Nanobody recognition of an Imm33 domain-containing protein

The target is an Imm33 domain-containing protein from the bacterial family Ferrimonadaceae, annotated as an immunity protein. The sequence used here may be one domain of a longer chain.

Target sequence: MTDSQVTQGHRAEWLIVSQQVLDGALPGFVYRERPMGVGDSGWRVFSGEESGEYLAVPAHTQLLGCSELLARLPELAPQLVGPVGRVWERLDGRWTRVSDQGESE

The site is a mixed surface. Its strands offer hydrophobic and aromatic side chains, among them I16, F29, Y31, F46 and L91, with the acids E33 and E89 and the bases R34 and R44 set between them. A helix adds G52, E53, L55 and A56, and the loops contribute M36, G48, E49, E50, V98 and Q101. A binder therefore meets greasy patches bordered by charge, much of it negative.

The binder is a nanobody, a single antibody domain that reaches its target mainly through three loops, CDR1, CDR2 and CDR3. Its residues are numbered straight along the chain, not by an antibody scheme.

Starting nanobody: QVQLVESGGGLVRPGGSLRLSCAASGSIKMIVYAGWYRQAPGKQRELVARISLFGFTEYADSVKGRFTISRDNAKNAVYLQMNSLKPEDTAVYYCNAFIRGDRVEDYWGQGTQVTVSS

Modelled complex:
């Protein structure tokens, strides 16, 4: 495995993770959006059961280093790969890549 | 099934204001991100404004300082406040949203006409 393919988007970068995932819910919805600030990888890691109202409460999400999340959940490494617009859903226990979405052309 | 419904379009004089609303209905867990696009006759559809789940916004240069996008996650709604309207803002305005329900999908409204004319 080449270092450039796995780590290129994760070095010294942070992501947004929901408190449900940090509290032990299995990740089920992962996507990459345009970074909104310095150091933002654009990755968002959710259980998939969160509402927008839940996620709007600041205490219900955390900024976490990409390396730190992968240390806690190493099985997510394949999902934290890809361009802005990449979307993953867990369906029936399996990750499915949805078409890349939400990016301006 | 999810539907996006726009409202608030109409005729207004230059310098006037309109507020567009986009309401999502159906089986919705969240609106991940949403935006407004517009298309004038003979032109390509262009991004006007976009808002992320966490409230970060992006605007076309031509509307910065005049238009404001906002969202209400409890109501599953997205808004575009349009101030200091100009004739060149005349277009059909489309709501677009990336929505997680049973599956995550991209949705478009049918559009609402905005006409700015003296």
């Amino acid at each position: 495995m080449t270092d450039s393919q796995v780590t290129q988007g994760h070095r010294a970068e942070w992501l947004i993770v929901s408190q449900q995932v940090l509290d032990g819910a299995l990740p089920g919805f992962v996507y990459r959006e345009r970074p909104m600030g310095v150091g933002d990888s654009g990755w968002r890691v959710f259980s998939g059961e969160e509402s927008g109202e839940y996620l709007a409460v600041p205490a219900h999400t955390q900024l976490l280093g990409c390396s730190e999340l992968l240390a806690r959940l190493p099985e997510l490494a394949p999902q934290l790969v890809g361009p802005v617009g990449r979307v993953w859903e867990r369906l029936d226990g399996r990750w499915t890549r949805v078409s890349d979405q939400g990016e301006s052309e | 099934q999810v539907q996006l419904v726009e409202s608030g379009g109409g005729l207004v004089r230059p310098g006037g204001s309109l507020r567009l609303s986009c309401a999502a209905s159906g089986s919705i867990k969240m609106i991940v991100y949403a935006g407004w696009y517009r298309q004038a006759p003979g032109k390509q559809r262009e991004l006007v404004a976009r808002i992320s789940l966490f409230g970060f916004t992006e605007y076309a240069d031509s509307v910065k300082g005049r238009f404001t996008i906002s969202r209400d996650n409890a109501k599953n709604a997205v808004y575009l406040q349009m101030n200091s309207l100009k004739p060149e803002d005349t277009a059909v305005y489309y709501c677009n949203a990336f929505i997680r329900g049973d599956r995550v999908e991209d949705y478009w409204g049918q559009g609402t006409q905005v006409t700015v004319s003296s």

In the starting complex, CDR1 placed K29 in a salt bridge with target E49, M30 on E50 and L55, and V32 on F29 and Y31. From CDR2, L53 and F54 covered F46 and its neighbors, F56 lay on M36, and E58 formed a salt bridge with R34. CDR3 supplied F98 against V87 and Q101, R100 in a salt bridge with E89, R103 on L91, and V104 beside F29, E89 and V98. All structures and outcomes below are computed, resting on a model's own rating of the interface; nothing was measured in a laboratory.

The first round tested V104A in CDR3. V104 packed its side chain on target F29, E89 and V98, while its backbone hydrogen-bonded to E89. The change was predicted to be harmless, with no real difference from the starting design, which remained the running best. A104 lost the side-chain packing but kept the backbone hydrogen bond, which may be the more important part of this contact.

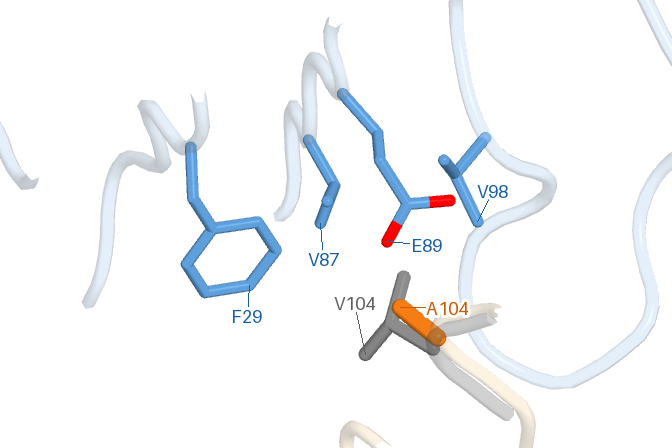
V104A in close-up, with the old side chain in gray, the new one in orange and target residues F29, V87, E89 and V98 in blue. Throughout, dashed lines are the polar contacts of just the one model drawn; the text counts only contacts that most of the models share.

The next round joined R100K + V104G, both in CDR3. R100 packed on target F29 and G48, hydrogen-bonded to the backbone of G48 and formed a salt bridge with E89; V104 made the contacts already described. The pair scored about level with the running best, which was kept. K100 preserved the salt bridge but not the hydrogen bond to G48, and G104 retained only its backbone bond to E89. Lysine carries the same positive charge as arginine, which probably explains why the link to E89 survived.

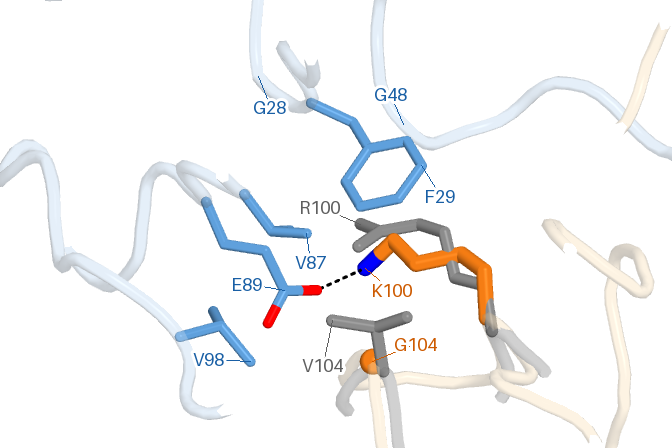
R100K and V104G beside target residues F29, G48, V87, E89 and V98.

K29N + F98A then altered CDR1 and CDR3 together. K29 held target E49 by a salt bridge and shared a backbone-to-backbone hydrogen bond with G52, while F98 packed on V87 and Q101. This double change was predicted to be very harmful, falling far below the running best, and it was dropped. N29 kept the backbone bond and gained a side-chain hydrogen bond to the backbone of E50, but A98 had no steady contact with the target. Losing a large aromatic surface is a plausible cause, though the pair did not separate it from the loss of charge at position 29.

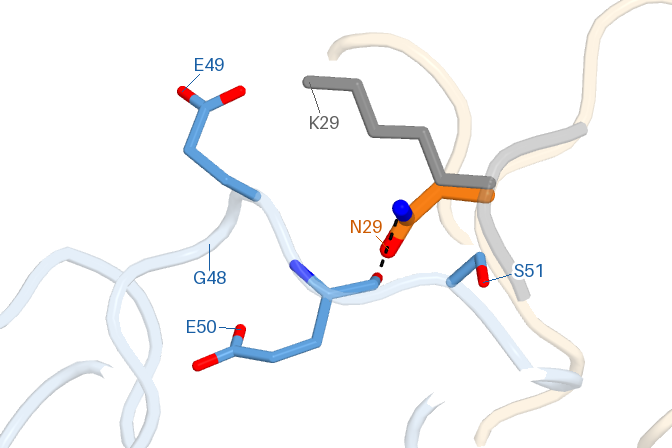
K29N beside target residues G48, E49, E50 and S51.

V104L returned to the CDR3 position next to target F29, E89 and V98, this time with a larger side chain than valine. The modelled interaction got weaker, and the starting design stayed in place. L104 still packed on all three residues, but the backbone hydrogen bond to E89 was gone, as was the packing of R103 on L91. The extra bulk may have pushed this stretch of the loop out of its best position.

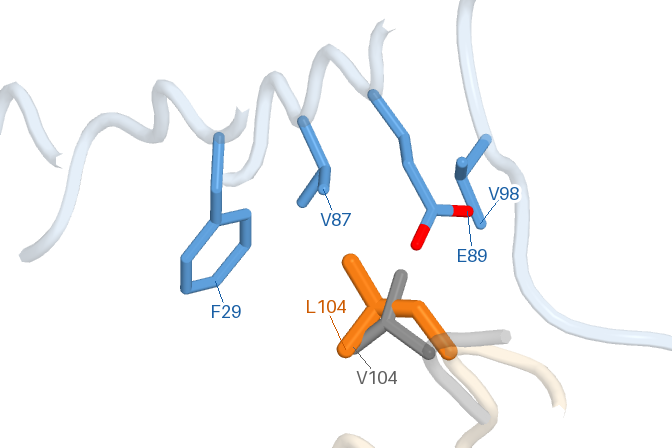
V104L beside target residues F29, V87, E89 and V98.

D106N came next, near the end of CDR3, where D106 made only slight contact with target Q101. It scored about the same as the running best and was not carried forward. N106 packed on Q101, while F98 lost its own contact there. Asparagine is close to aspartate in size but has no charge, so the result suggests that a negative charge was not needed here.

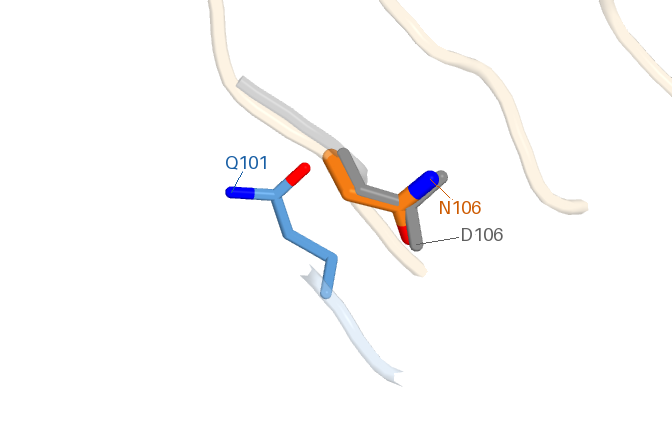
D106N beside target residue Q101.

E58D + V104F combined a shorter acid in CDR2 with a large aromatic residue in CDR3. E58 had formed a salt bridge with target R34, and V104 had its packing and its backbone bond to E89. The pair was predicted to impair binding, and the running best did not change. D58 scarcely reached R34; F104 packed on F29, V87, E89 and V98 but lost the backbone bond. A shorter acid and an oversized side chain could each have contributed, and the round cannot divide the blame.

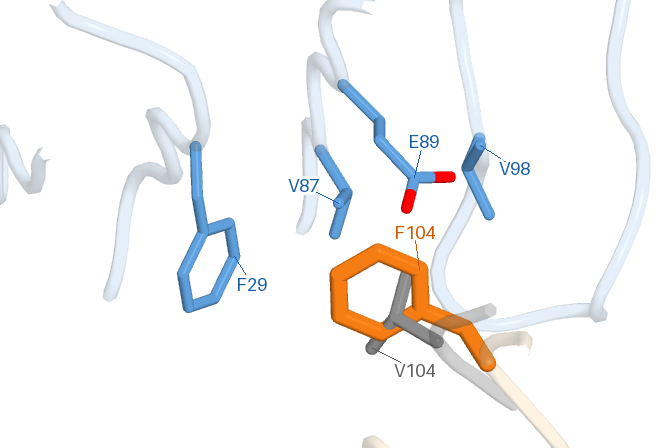
V104F beside target residues F29, V87, E89 and V98.

F56L changed a CDR2 residue that packed on target M36. It was predicted to improve binding and became the new running best, so L56 was carried forward. L56 lay on both R34 and M36, and neighboring F54 gained contact with R44. Leucine is smaller than phenylalanine and not aromatic, and it may simply fit this spot better.

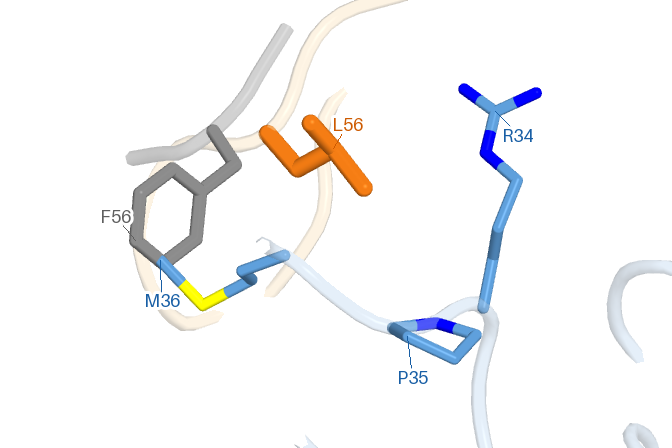
F56L beside target residues R34, P35 and M36.

Starting from that design, Y33N + L56S + R100K touched all three loops. Y33 hydrogen-bonded to target Q101, L56 packed on R34 and M36, and R100 kept its contacts with F29, G48 and E89. The trio was predicted to be neutral overall, and the running best was retained. N33 hydrogen-bonded to Y31 instead, S56 hydrogen-bonded to the backbone of R34 and P35, and K100 kept the salt bridge with E89. New polar contacts may have made up for the hydrophobic packing lost at position 56.

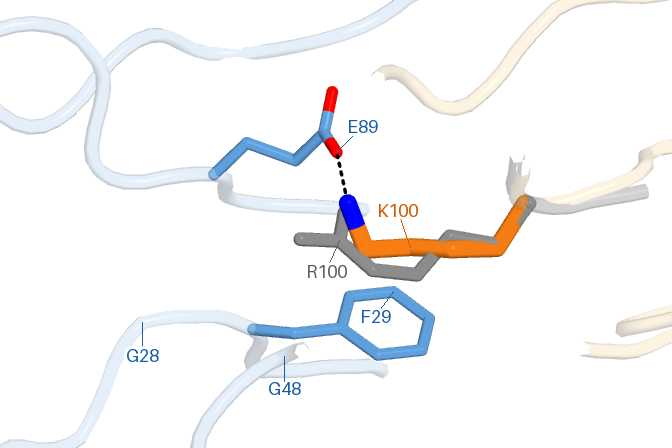
R100K beside target residues F29, G48 and E89.

D106N was then tried again, now with L56 in place and with D106 packing on target Q101. Once more the predicted effect was negligible, and the running best stood. N106 packed on Q101 just as the aspartate had, and F98 picked up a contact with D100. With size and contact nearly unchanged, loss of the charge again seemed to matter little.

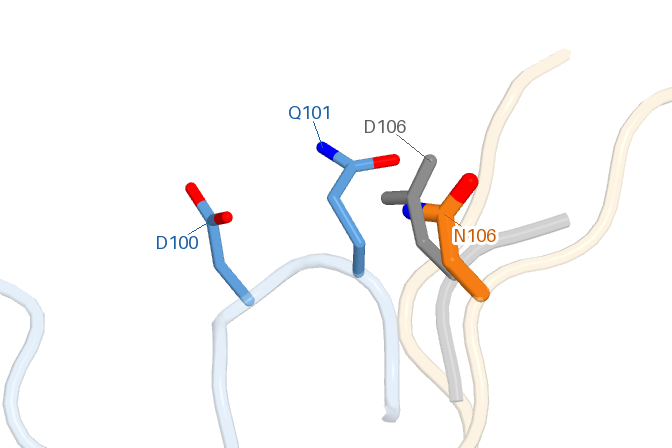
D106N beside target residues D100 and Q101.

K29R + F54P + V104I made three changes at once. K29 had a salt bridge with target E49 and hydrogen bonds to G48 and G52; F54 packed on I16, M36, R44, F46 and T61; V104 had its familiar contacts. The set scored below the running best and was not adopted. R29 lost the salt bridge, P54 touched only I16 and T61, I104 packed only on V98 without the backbone bond to E89, and the whole binder shifted on the target. Replacing a broad aromatic ring with a small proline is a likely contributor, but the three changes cannot be told apart.

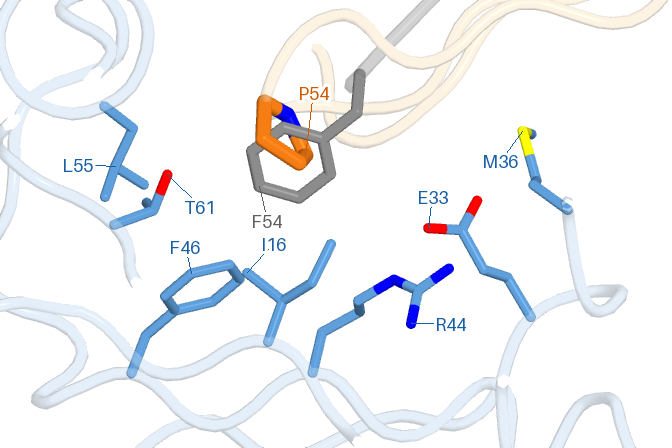
F54P beside target residues I16, M36, R44, F46 and T61.

K29N + D106N paired a neutral residue in CDR1 with one in CDR3. K29 made the salt bridge with target E49 and the bonds to G48 and G52, while D106 packed on Q101. The result was predicted to be on a par with the running best, which was kept. N29 held on only through the backbone bond to G52, and N106 still packed on Q101. The salt bridge with E49 therefore seems to have added little in this setting, perhaps because it lies in a polar part of the site.

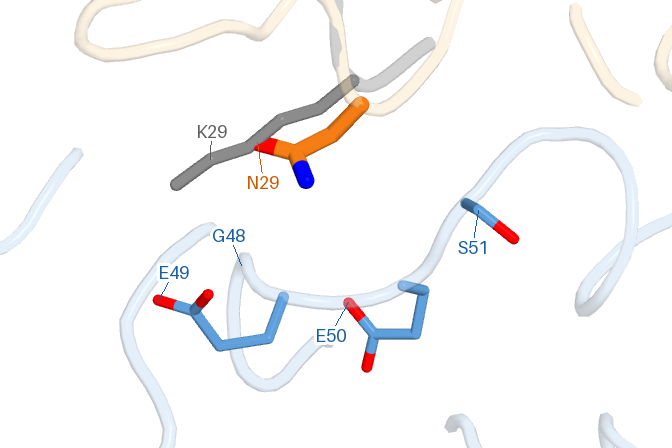
K29N beside target residues G48, E49, E50 and S51.

V104A was repeated in the L56 design, where V104 again packed on target F29, E89 and V98 and bonded to E89 through its backbone. The change was once more predicted to be harmless, and the running best held. A104 kept the backbone bond while giving up the side-chain packing, and F98 gained contact with V98. A small side chain appears compatible with the bond to E89.

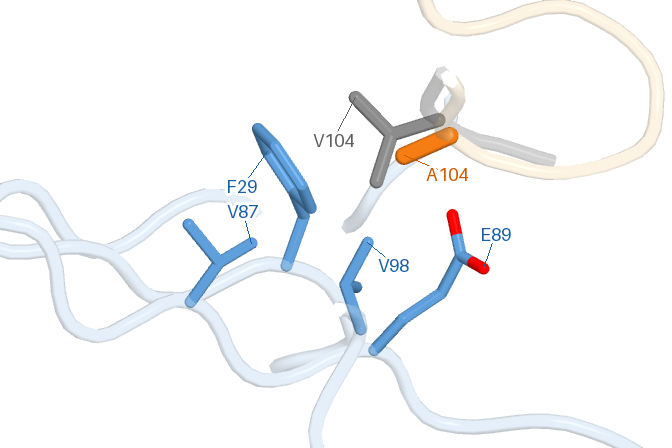
V104A in the L56 design, beside target residues F29, V87, E89 and V98.

Y33P + D106R put a rigid residue in CDR1 and reversed a charge in CDR3. Y33 hydrogen-bonded to target Q101, and D106 packed on the same residue. The pair was predicted to be very harmful, far below the running best, and was discarded. P33 packed on Y31, and R106 hydrogen-bonded to the backbone of D100, so both residues still met the target. The contacts alone do not explain so large a drop; proline's rigidity may have strained the loop, but the round did not isolate it.

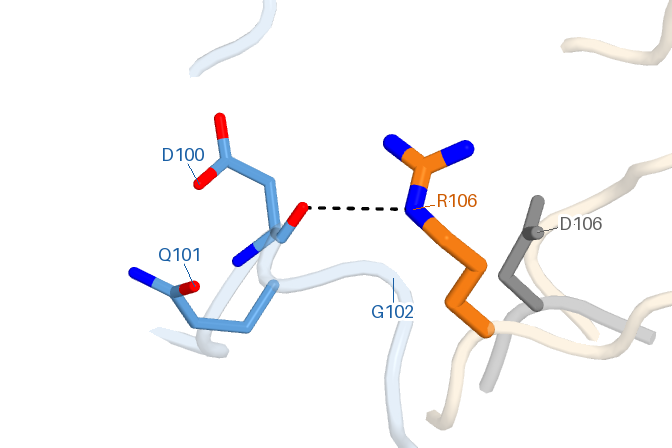
D106R beside target residues D100, Q101 and G102.

R100K + V104A + D106N gathered three CDR3 changes. R100 packed on target F29 and G48, bonded to the backbone of G48 and formed a salt bridge with E89; V104 and D106 had the contacts described above. The trio scored above the running best and replaced it, so K100, A104 and N106 all went forward. K100 kept the salt bridge but lost the bond to G48, A104 kept its backbone bond and its packing on F29 and E89, and N106 stayed on Q101. These contacts do not account for the gain. V104A and D106N had each been neutral alone in this same background, and R100K had never been tested by itself, so the credit belongs to the set.

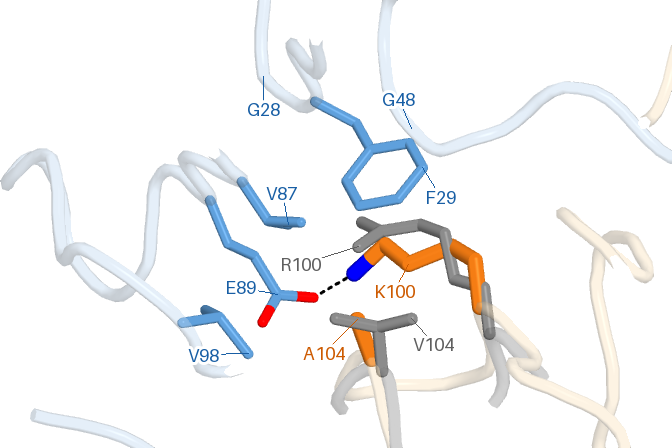
R100K and V104A beside target residues F29, G48, V87, E89 and V98.

M30F + Y33N followed, both in CDR1. M30 packed on target F29, F46 and L55, while Y33 packed on D100 and hydrogen-bonded to its backbone. The modelled interaction got stronger, and the pair was carried forward as the new running best. F30 kept all of M30's contacts and added E50, whereas N33 made only a faint contact with Q101. A broad aromatic side chain suits this hydrophobic patch and may have outweighed what was lost at position 33, although the two changes were not tested separately.

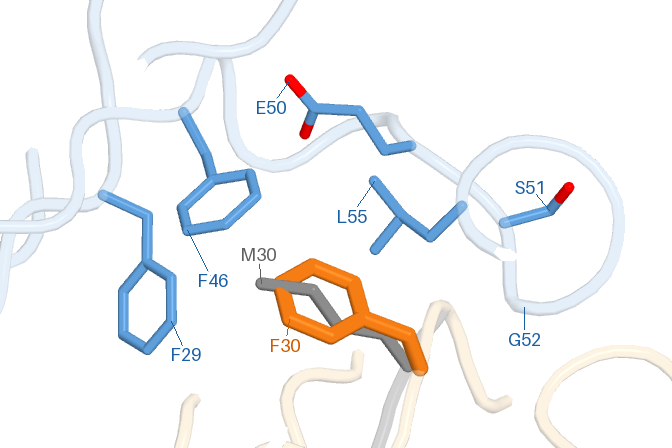
M30F beside target residues F29, F46, E50, G52 and L55.

R103Y exchanged a charged CDR3 residue for an aromatic one where R103 packed on target L91. Predicted binding was essentially unchanged, and the running best was not replaced. Y103 packed on L91 as well, so contact with this hydrophobic residue probably did not depend on arginine's charge.

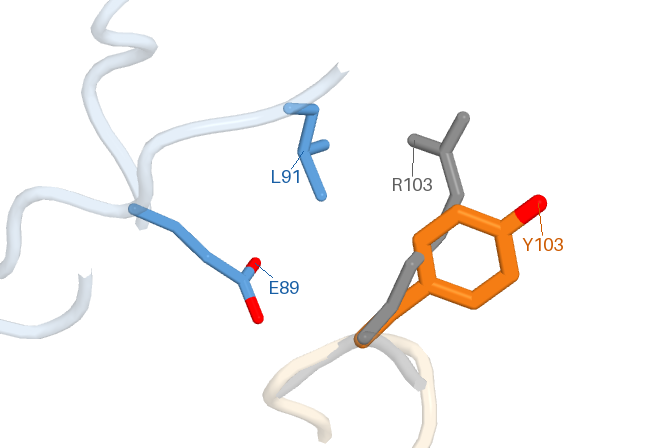
R103Y beside target residues E89 and L91.

That was the last round. The overall best was the design with M30F + Y33N + F56L + R100K + V104A + D106N, predicted to bind far better than the start. Whether it binds in reality is unknown.

Best nanobody: QVQLVESGGGLVRPGGSLRLSCAASGSIKFIVNAGWYRQAPGKQRELVARISLFGLTEYADSVKGRFTISRDNAKNAVYLQMNSLKPEDTAVYYCNAFIKGDRAENYWGQGTQVTVSS

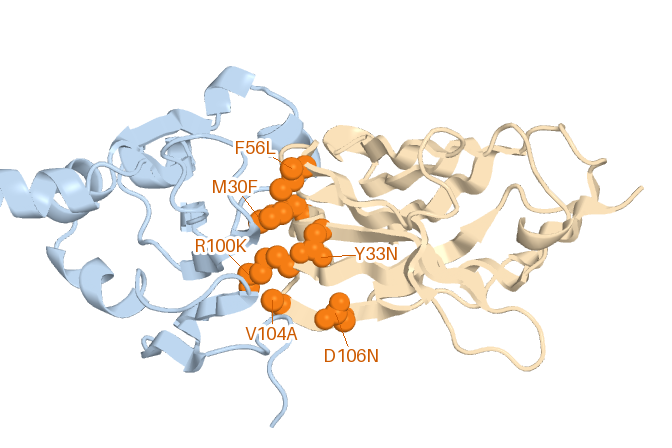
The complete complex, with the target in pale blue, the nanobody in pale orange and the side chains that differ from the start shown as orange spheres.

What the predictions favor for this target is a hydrophobic core held in place by a few well-placed polar contacts. In CDR1, position 30 appears to suit a broad aromatic residue over F29, F46 and L55, though its gain came together with Y33N. V32, on F29 and Y31, was never varied. In CDR2, L53 and F54 cover the patch around F46; the one replacement of F54, by proline, came in a losing set. Position 56 favors leucine over phenylalanine, the clearest single-change lesson here, and serine was tolerated in company.

In CDR3, position 104 should stay small. Alanine was neutral alone, and glycine was tolerated beside R100K, both keeping the backbone bond to E89. Leucine alone, and phenylalanine and isoleucine in combinations, lost that bond and scored lower. Position 100 calls for a positive charge facing E89, which either arginine or lysine can supply. An aromatic residue at 98, against V87, looks worth keeping: its loss accompanied a severe drop, while K29N, its partner in that round, was later tolerated in another background.

Other positions are more forgiving. K29 can pair with E49, but the predictions do not demand it. Asparagine serves at 106, and either arginine or tyrosine at 103, on L91. The predictions advise against bulk at 104, and urge caution with proline at 33 or 54, arginine at 106 and a shortened acid at 58, since each of these was seen only in a losing combination.